The target is a UPF0033 domain-containing protein from Pseudomonadota, possibly one domain of a longer chain, and the binder is a nanobody.

Target sequence: MAEHQLDLRGLKCPLPALRTRRALSSLAAGEVIVVDCTDPMAAIDIPHLIRETGDILAATARDGEVTRFRIRKA

Starting nanobody: QLQLVESGGGLVQAGGSLRLSCTASGSTEVMGWFRQGPGKEREFVAYIYVRSGSPYYADSVKGRFTISRDNAKNTLYLQMNSLKSEDTAVYYCAAVDEYDPDASFVWGKGTRVTVSS

Predicted complex (target, then binder):
Amino acid sequence: MAEHQLDLRGLKCPLPALRTRRALSSLAAGEVIVVDCTDPMAAIDIPHLIRETGDILAATARDGEVTRFRIRKA
Amino acid sequence: QLQLVESGGGLVQAGGSLRLSCTASGSTEVMGWFRQGPGKEREFVAYIYVRSGSPYYADSVKGRFTISRDNAKNTLYLQMNSLKSEDTAVYYCAAVDEYDPDASFVWGKGTRVTVSS
């Protein structure tokens, strides 16, 4: 099961959400992308994006200053 | 090519109010305001998703600034109330073109806001 990776560390909101939207648009249903962010606003912005797209935010984890989102294409 | 035109900057006393405007020449996915104070890096102030109208604010401006958009005029507004000297900066309108596959910011030229005590 392939998981895609998207490294958005260092980017400021809203760019992480918009880059994530572009990446999600190219995924087939059921595919997973893991997105790494460092901007604290991503914890608000990414969940908002996923609600709008109708995809699934399967997990959110924090390791130091990095927030990692696991998103499954619906 | 997406272009942004800001207006509304000026000199205002602390505690005062000012309203910034930004008109976009084309379709946008997000519009927002960033600012750069003297000797500081450019920082996020507020942005709004065009389709949903959902606004987001930096903690430093919550409760004092209100971002809004007139969709018919393709114009973004920033209402700034209870201004403080630390709000002194060049304010930049920024937007992401709806059709840009790279999701890159387009920036305005900036409008200066000076808050005197």
């Amino acid at each position: 099961m392939a998981e895609h990776q998207l490294d958005l560390r260092g980017l400021k909101c809203p760019l992480p959400a918009l880059r994530t939207r572009r990446a999600l648009s190219s995924l087939a249903a059921g595919e997973v992308i893991v997105v790494d962010c460092t901007d604290p606003m991503a914890a608000i912005d990414i969940p908002h994006l996923i609600r709008e797209t109708g995809d699934i935010l399967a997990a959110t984890a924090r390791d130091g200053e990095v927030t990692r989102f696991r998103i499954r294409k619906a | 090519q997406l272009q942004l035109v800001e207006s509304g900057g000026g000199l205002v006393q602390a505690g005062g109010s000012l309203r910034l405007s930004c008109t976009a020449s084309g379709s946008t996915e997000v519009m927002g305001w960033f600012r750069q104070g003297p000797g500081k890096e450019r920082e996020f102030v507020a942005y709004i998703y065009v389709r949903s109208g959902s606004p987001y604010y930096a903690d430093s401006v919550k409760g004092r600034f209100t971002i809004s958009r007139d969709n018919a005029k393709n114009t973004l507004y920033l209402q700034m109330n209870s201004l403080k000297s630390e709000d002194t900066a060049v304010y930049y309108c920024a937007a992401v073109d709806e059709y840009d596959p790279d999701a890159s910011f387009v920036w305005g030229k900036g409008t200066r806001v000076t808050v005197s005590s």

The site on the target comprises loop residues C13 and P14 and a helical surface that mixes nonpolar residues (L15, A17, L18, M41, L49) with arginines (R19, R21, R22) and the polar D45, H48 and E52. Numbering runs sequentially along each chain, not by an antibody scheme. Nothing was measured: all structures and effects on binding are predictions.

## Mutant 1: E29R+P101Q+A103Y

These mutations changed one residue in CDR1 and two in CDR3 of the starting nanobody, which had no reliable pose to read contacts from. In the prediction, they seemed to hurt binding. The mutant could not be placed either, leaving no structural explanation, and the starting design was retained.

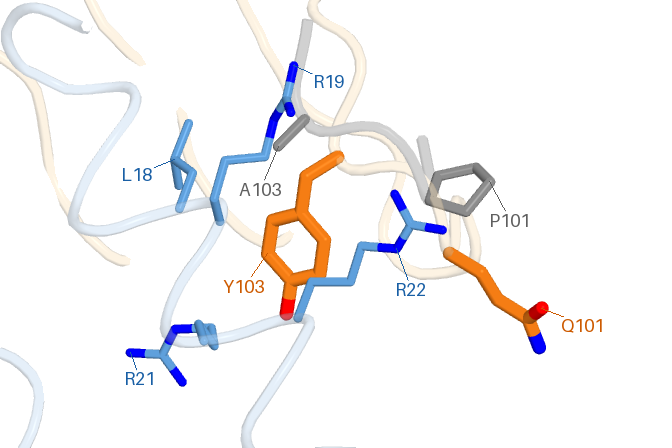
A103Y and P101Q near target L18, R19, R21 and R22, with old side chains gray, new ones orange and target residues blue. In every panel, a dashed line is a polar contact in that particular model; only those that persist from model to model count as bonds in the text.

## Mutant 2: V30L+Y47F+Y49F

This enlarged a CDR1 valine and removed the hydroxyls from two CDR2 tyrosines, none with assignable contacts. Predicted binding went up, and all three mutations were kept. A defined pose appeared: L30 lay against target P14 and L18, F47 against target C13 and P14, and F49 against target A17, L18, R21 and L49. Greasier side chains probably suited this largely nonpolar patch, though their contributions could not be separated.

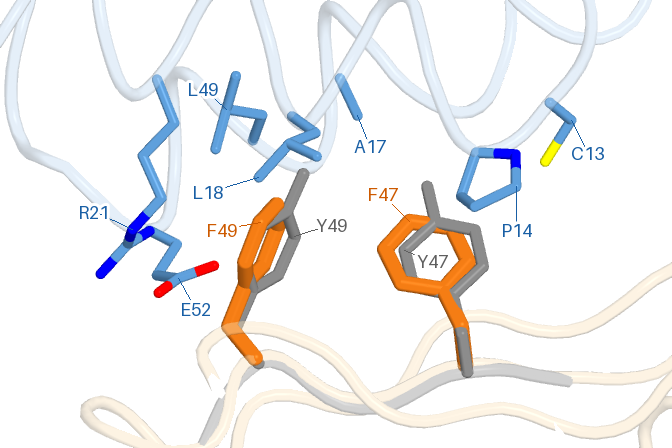
Y49F and Y47F, with the old binder laid onto the new pose, by target C13, P14, A17, L18, R21 and L49.

## Mutant 3: F105L

In CDR3, F105 rested on target P14 and L15. What F105L did, basically, was boost predicted binding a great deal, and it was carried forward. The leucine touched only P14, and binder S52 stopped packing against target E52. The contacts do not explain the gain; perhaps a smaller side chain let the surfaces settle together.

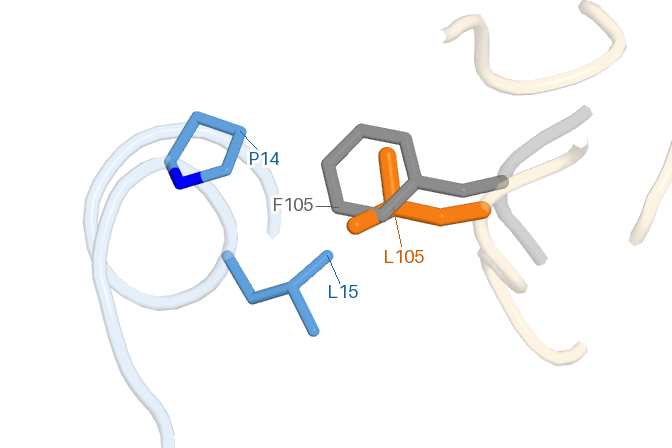
F105L beside target P14 and L15.

## Mutant 4: E29Q+D100Y+D102W

Binder E29 lay against target L18 and formed a salt bridge with R22, while binder D100 and D102 made backbone hydrogen bonds to target R22 and R19, respectively. Replacing these three acids hurt predicted binding badly. No dependable pose remained, plausibly because negative charge was lost and bulk added beside the arginines.

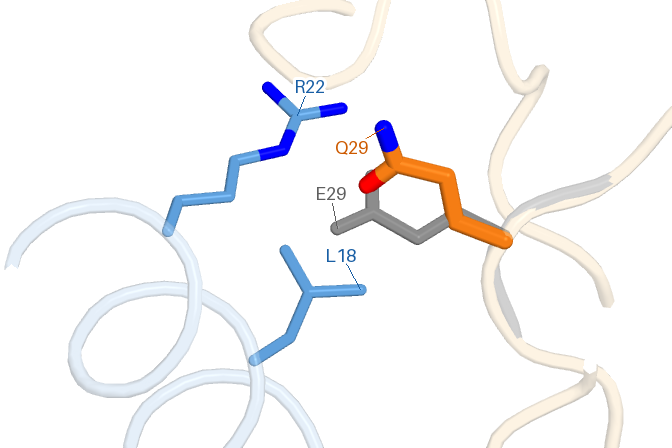
E29Q, laid onto the earlier pose, beside target L18 and R22.

## Mutant 5: Y56H+V96F+A103W

Y56, at the end of CDR2, touched target D45 and H48 and hydrogen-bonded to target E52 and the L49 backbone. In CDR3, V96 touched target L18, and A103 target R19. The combination seemed to do severe harm to modelled binding. The nanobody lost its defined placement, perhaps because histidine fell short or the new CDR3 rings crowded the helix.

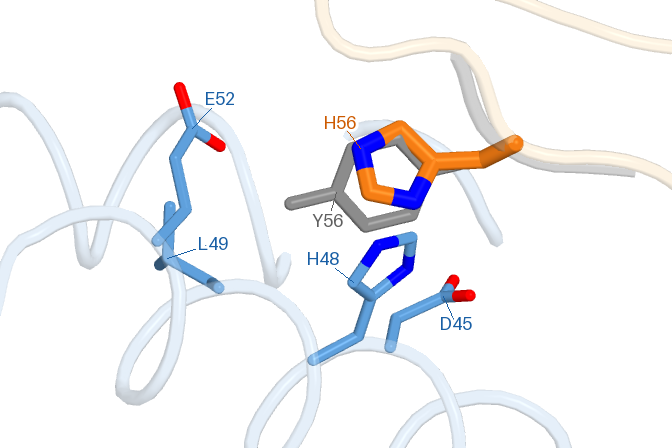
Y56H, laid onto the earlier pose, with target D45, H48, L49 and E52.

## Mutant 6: L30I+F47Y+D102Y

Binder L30 and F47 together covered target C13, P14 and L18, and D102 made its backbone bond to target R19. With these mutations, computed binding went down sharply. I30 and Y102 preserved the old contacts, and Y47 added target A17 and a hydrogen bond to target D45. However, hydrogen bonds from binder Y56 to target E52 and binder P101 to target R22 disappeared, suggesting an unfavorable shift across the interface.

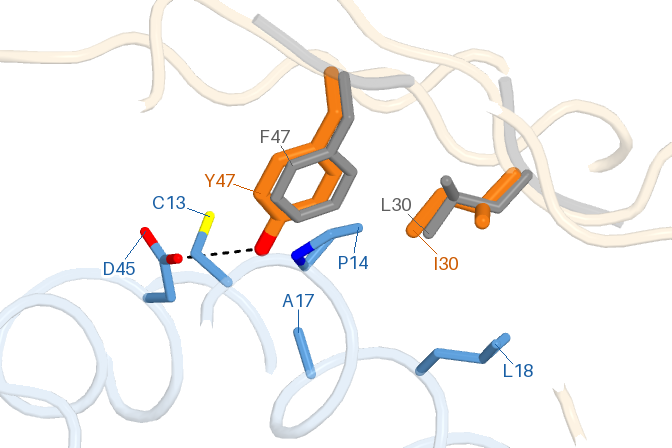
F47Y and L30I with target C13, P14, A17, L18 and D45.

## Mutant 7: S52E+P55T+A103G

In CDR2, S52 hydrogen-bonded to target E52 and P55 grazed target H48; in CDR3, A103 leaned on target R19. What these mutations did was raise predicted binding, giving a new best design so far. The binder's new E52 formed a salt bridge with target R21, T55 still grazed H48, and G103 brushed target L15, L18 and R22. Binder F47 gained target A17, while binder S54 and Y56 lost hydrogen bonds to target E52. The salt bridge is an appealing explanation, but the room left by glycine may also have mattered.

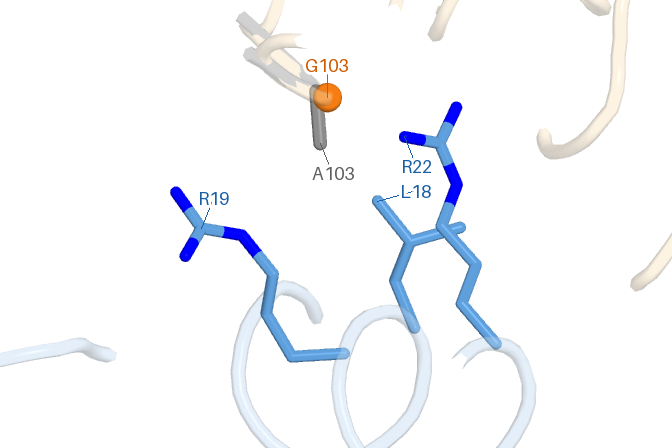
A103G beside target L18, R19 and R22.

## Mutant 8: F47Y+F49Y+E52G

The two CDR2 phenylalanines covered the target's nonpolar patch, and binder E52 paired with target R21. Restoring both hydroxyls and removing that acid hurt modelled binding greatly. Y47 lost target A17, Y49 lost target A17 and L49, and G52 made no lasting contact, although binder R51 gained a backbone hydrogen bond to R21. Poorer packing and the missing salt bridge probably shared the blame.

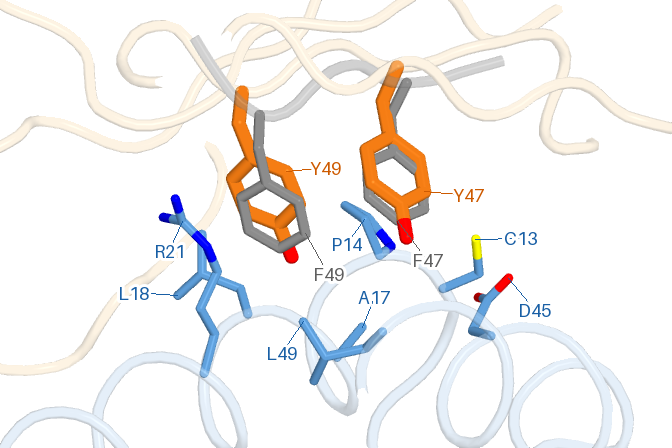
F49Y and F47Y among target C13, P14, A17, L18, R21, D45 and L49.

## Mutant 9: E29D+L30S+L105W

Binder E29 paired with target R22, L30 covered target P14 and L18, and L105 by now reached both target P14 and L15. Changing all three appeared very damaging to predicted binding. No convincing pose survived. A shorter acid, a polar serine on nonpolar surface and an oversized tryptophan were each plausible causes.

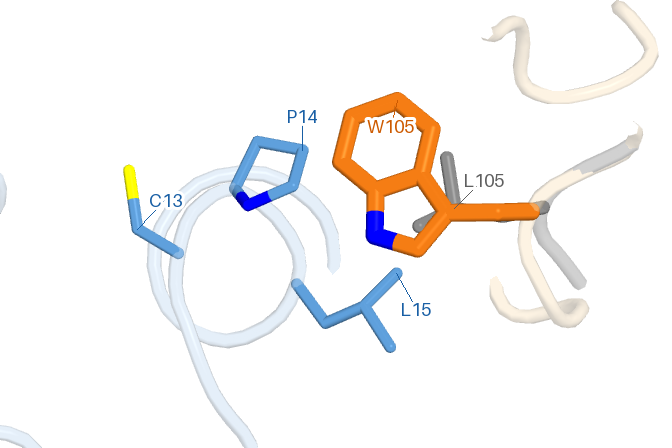
L105W, laid onto the earlier pose, near target C13, P14 and L15.

## Mutant 10: F47L+E52D+D100T

Binder F47 spanned target C13, P14 and A17, binder E52 bridged to target R21, and D100 made a backbone bond to target R22. Computed binding fell steeply here. With the pose uncertain, I can only suspect the loss of the flat ring or weaker attraction to the arginines.

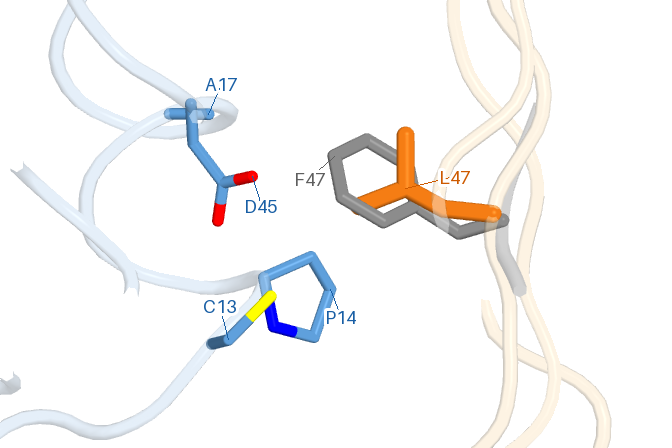
F47L near target C13, P14, A17 and D45.

## Mutant 11: Y56L+V96W+D102Y

Binder Y56 lay across target D45, H48 and L49, V96 met target L18, and D102 had its backbone bond to target R19. What this set did was reduce predicted binding drastically. The complex became ill-defined. As in mutant 5, removing the tyrosine came together with enlarging the valine, so either could be responsible, as could the lost acid.

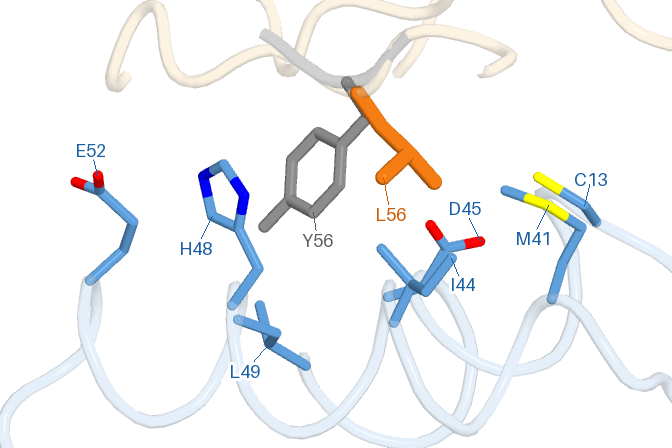
Y56L, laid onto the earlier pose, with target residues including D45, H48, L49 and E52.

## Mutant 12: S54K

Take S54K, which put a positive charge where a CDR2 serine touched target E52. It hurt predicted binding. The lysine did form a salt bridge with that glutamate, but binder F47 lost target A17. An exposed ion pair often earns little, and this one may have cost some nonpolar packing.

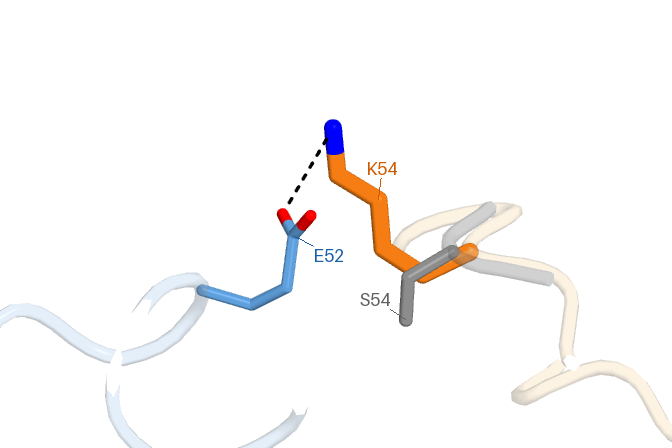
S54K beside target E52.

## Mutant 13: L30A+F47Y+F49Y

Binder L30, F47 and F49 jointly covered the patch around target P14, A17 and L18. Trimming the leucine and adding two hydroxyls seemed to weaken modelled binding severely. The nanobody had no trustworthy placement, consistent with this patch needing full, nonpolar coverage.

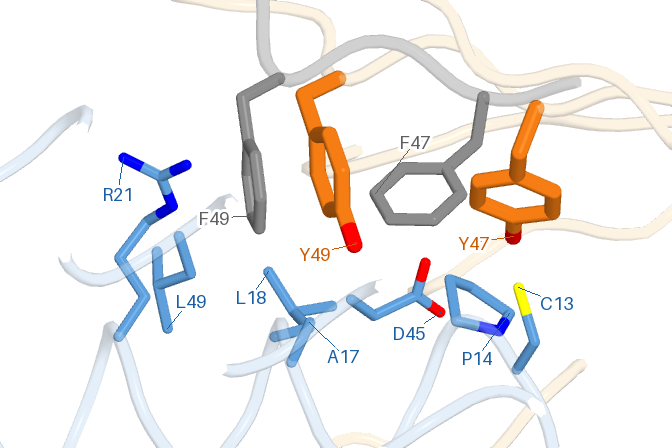
F49Y and F47Y near target C13, P14, A17, L18, R21, D45 and L49.

## Mutant 14: P101E

P101, in CDR3, made a backbone hydrogen bond to target R22. With glutamate there, predicted binding stayed about where it was, and the proline was retained. E101 made the same bond and no salt bridge, which suggests that the main chain did the work here.

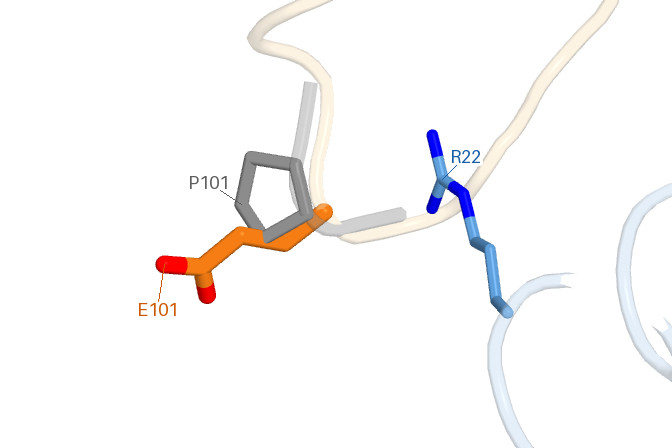
P101E beside target R22.

## Mutant 15: L30F+F49W+T55Q

Binder L30 and F49 both pressed on target L18 and its neighbors, while T55 only skimmed target H48. The effect of enlarging all three was to cut computed binding heavily. No clear pose emerged, probably because the larger rings overfilled the space around L18.

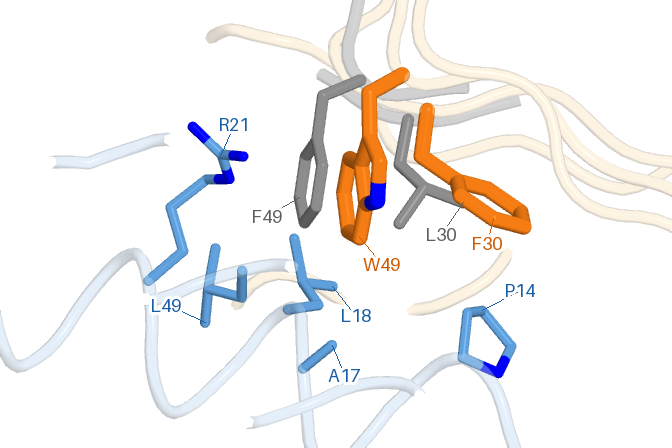
F49W and L30F near target P14, A17, L18, R21 and L49.

## Mutant 16: G103F

Consider G103F, which added a ring where the CDR3 glycine lightly touched target L15, L18 and R22. It hurt predicted binding badly. This mutation alone left the pose unresolved, so the loop probably passed too close to the helix to admit a large side chain.

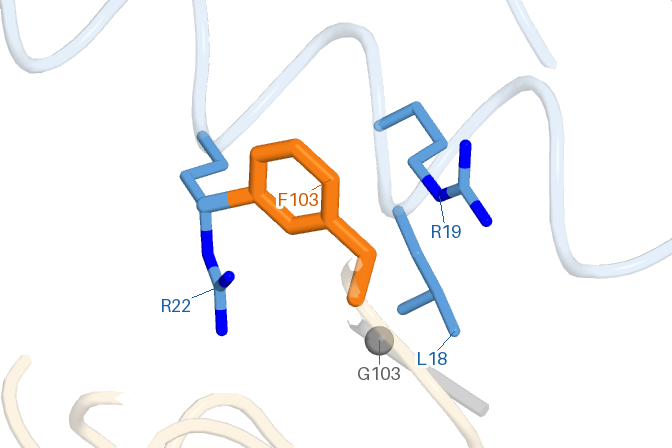
G103F near target L18, R19 and R22.

## Mutant 17: F49W

Binder F49 sat among target A17, L18, R21 and L49. Tryptophan there seemed to cost a great deal of modelled binding. W49 kept the first three contacts but lost target L49. Binder F47 also lost target A17, Y56 lost target D45, and S54 traded packing on target E52 for a hydrogen bond. The larger ring may have wedged its neighbors away.

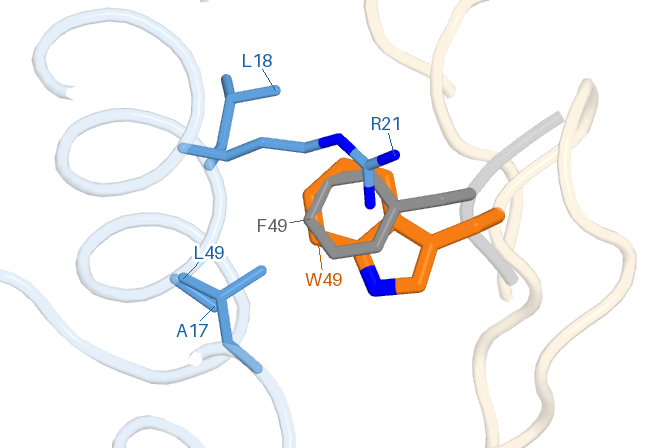
F49W among target A17, L18, R21 and L49.

## Mutant 18: E98D+D100W+L105W

In CDR3, E98 just reached target R22, D100 made a backbone bond to that arginine, and L105 rested on target P14 and L15. Predicted binding dropped a long way with these mutations. There was no reliable pose to inspect, but crowding by tryptophan would fit the earlier preference for leucine over phenylalanine at binder position 105.

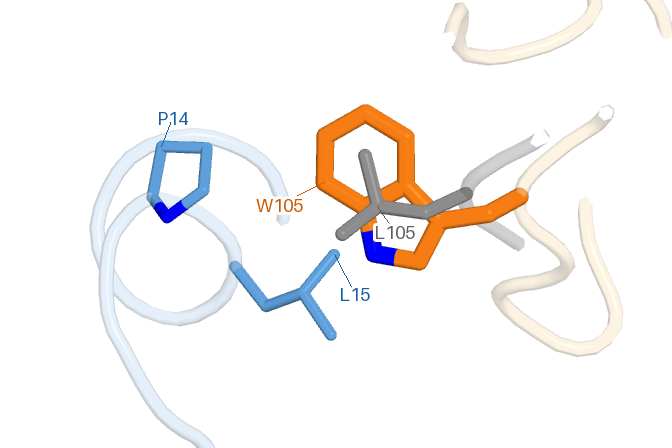
L105W beside target P14 and L15.

## What this target wants from a binder

The best design overall was mutant 7, carrying V30L+Y47F+Y49F+S52E+P55T+A103G+F105L. It had a confidently modelled interface and was predicted to bind far better than the starting nanobody.

Final sequence: QLQLVESGGGLVQAGGSLRLSCTASGSTELMGWFRQGPGKEREFVAFIFVREGSTYYADSVKGRFTISRDNAKNTLYLQMNSLKSEDTAVYYCAAVDEYDPDGSLVWGKGTRVTVSS

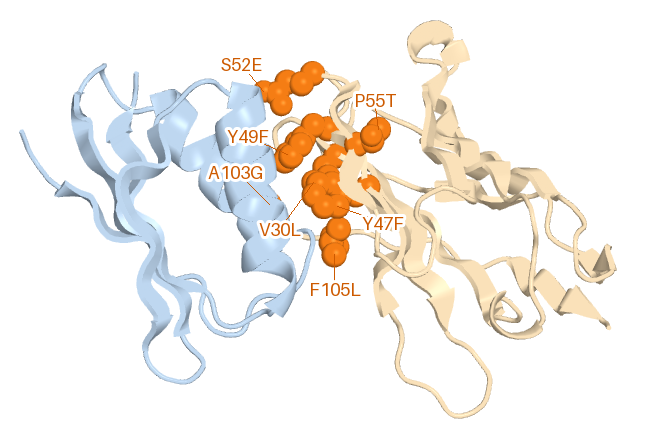
The final complex, with the target pale blue, the binder pale orange and side chains that differ from the start as orange spheres.

The predictions favor a closely fitted nonpolar core over target C13, P14, L15, A17, L18 and L49: leucines at binder positions 30 and 105, and phenylalanines at 47 and 49. Single mutations support the choices at 49 and 105; the others rest on combinations. Binder V96 and Y56 extend this surface, as do F34 on target P14 and F44 on target C13 and M41, though those two phenylalanines were never varied.

Around that core, the predictions favor engaging the target's arginines, with binder E29 pairing with R22, binder E52 with R21, and binder residues 100 to 102 making backbone hydrogen bonds to R22 and R19. Binder position 101 accepts proline or glutamate, while 103 is best kept small.

They disfavor extra bulk at binder positions 49, 103 and 105, lysine at 54, and combinations that put hydroxyls back on the core rings or strip acids from beside the arginines. An added hydrogen bond or salt bridge is not expected to help if the core packing loosens to make room for it.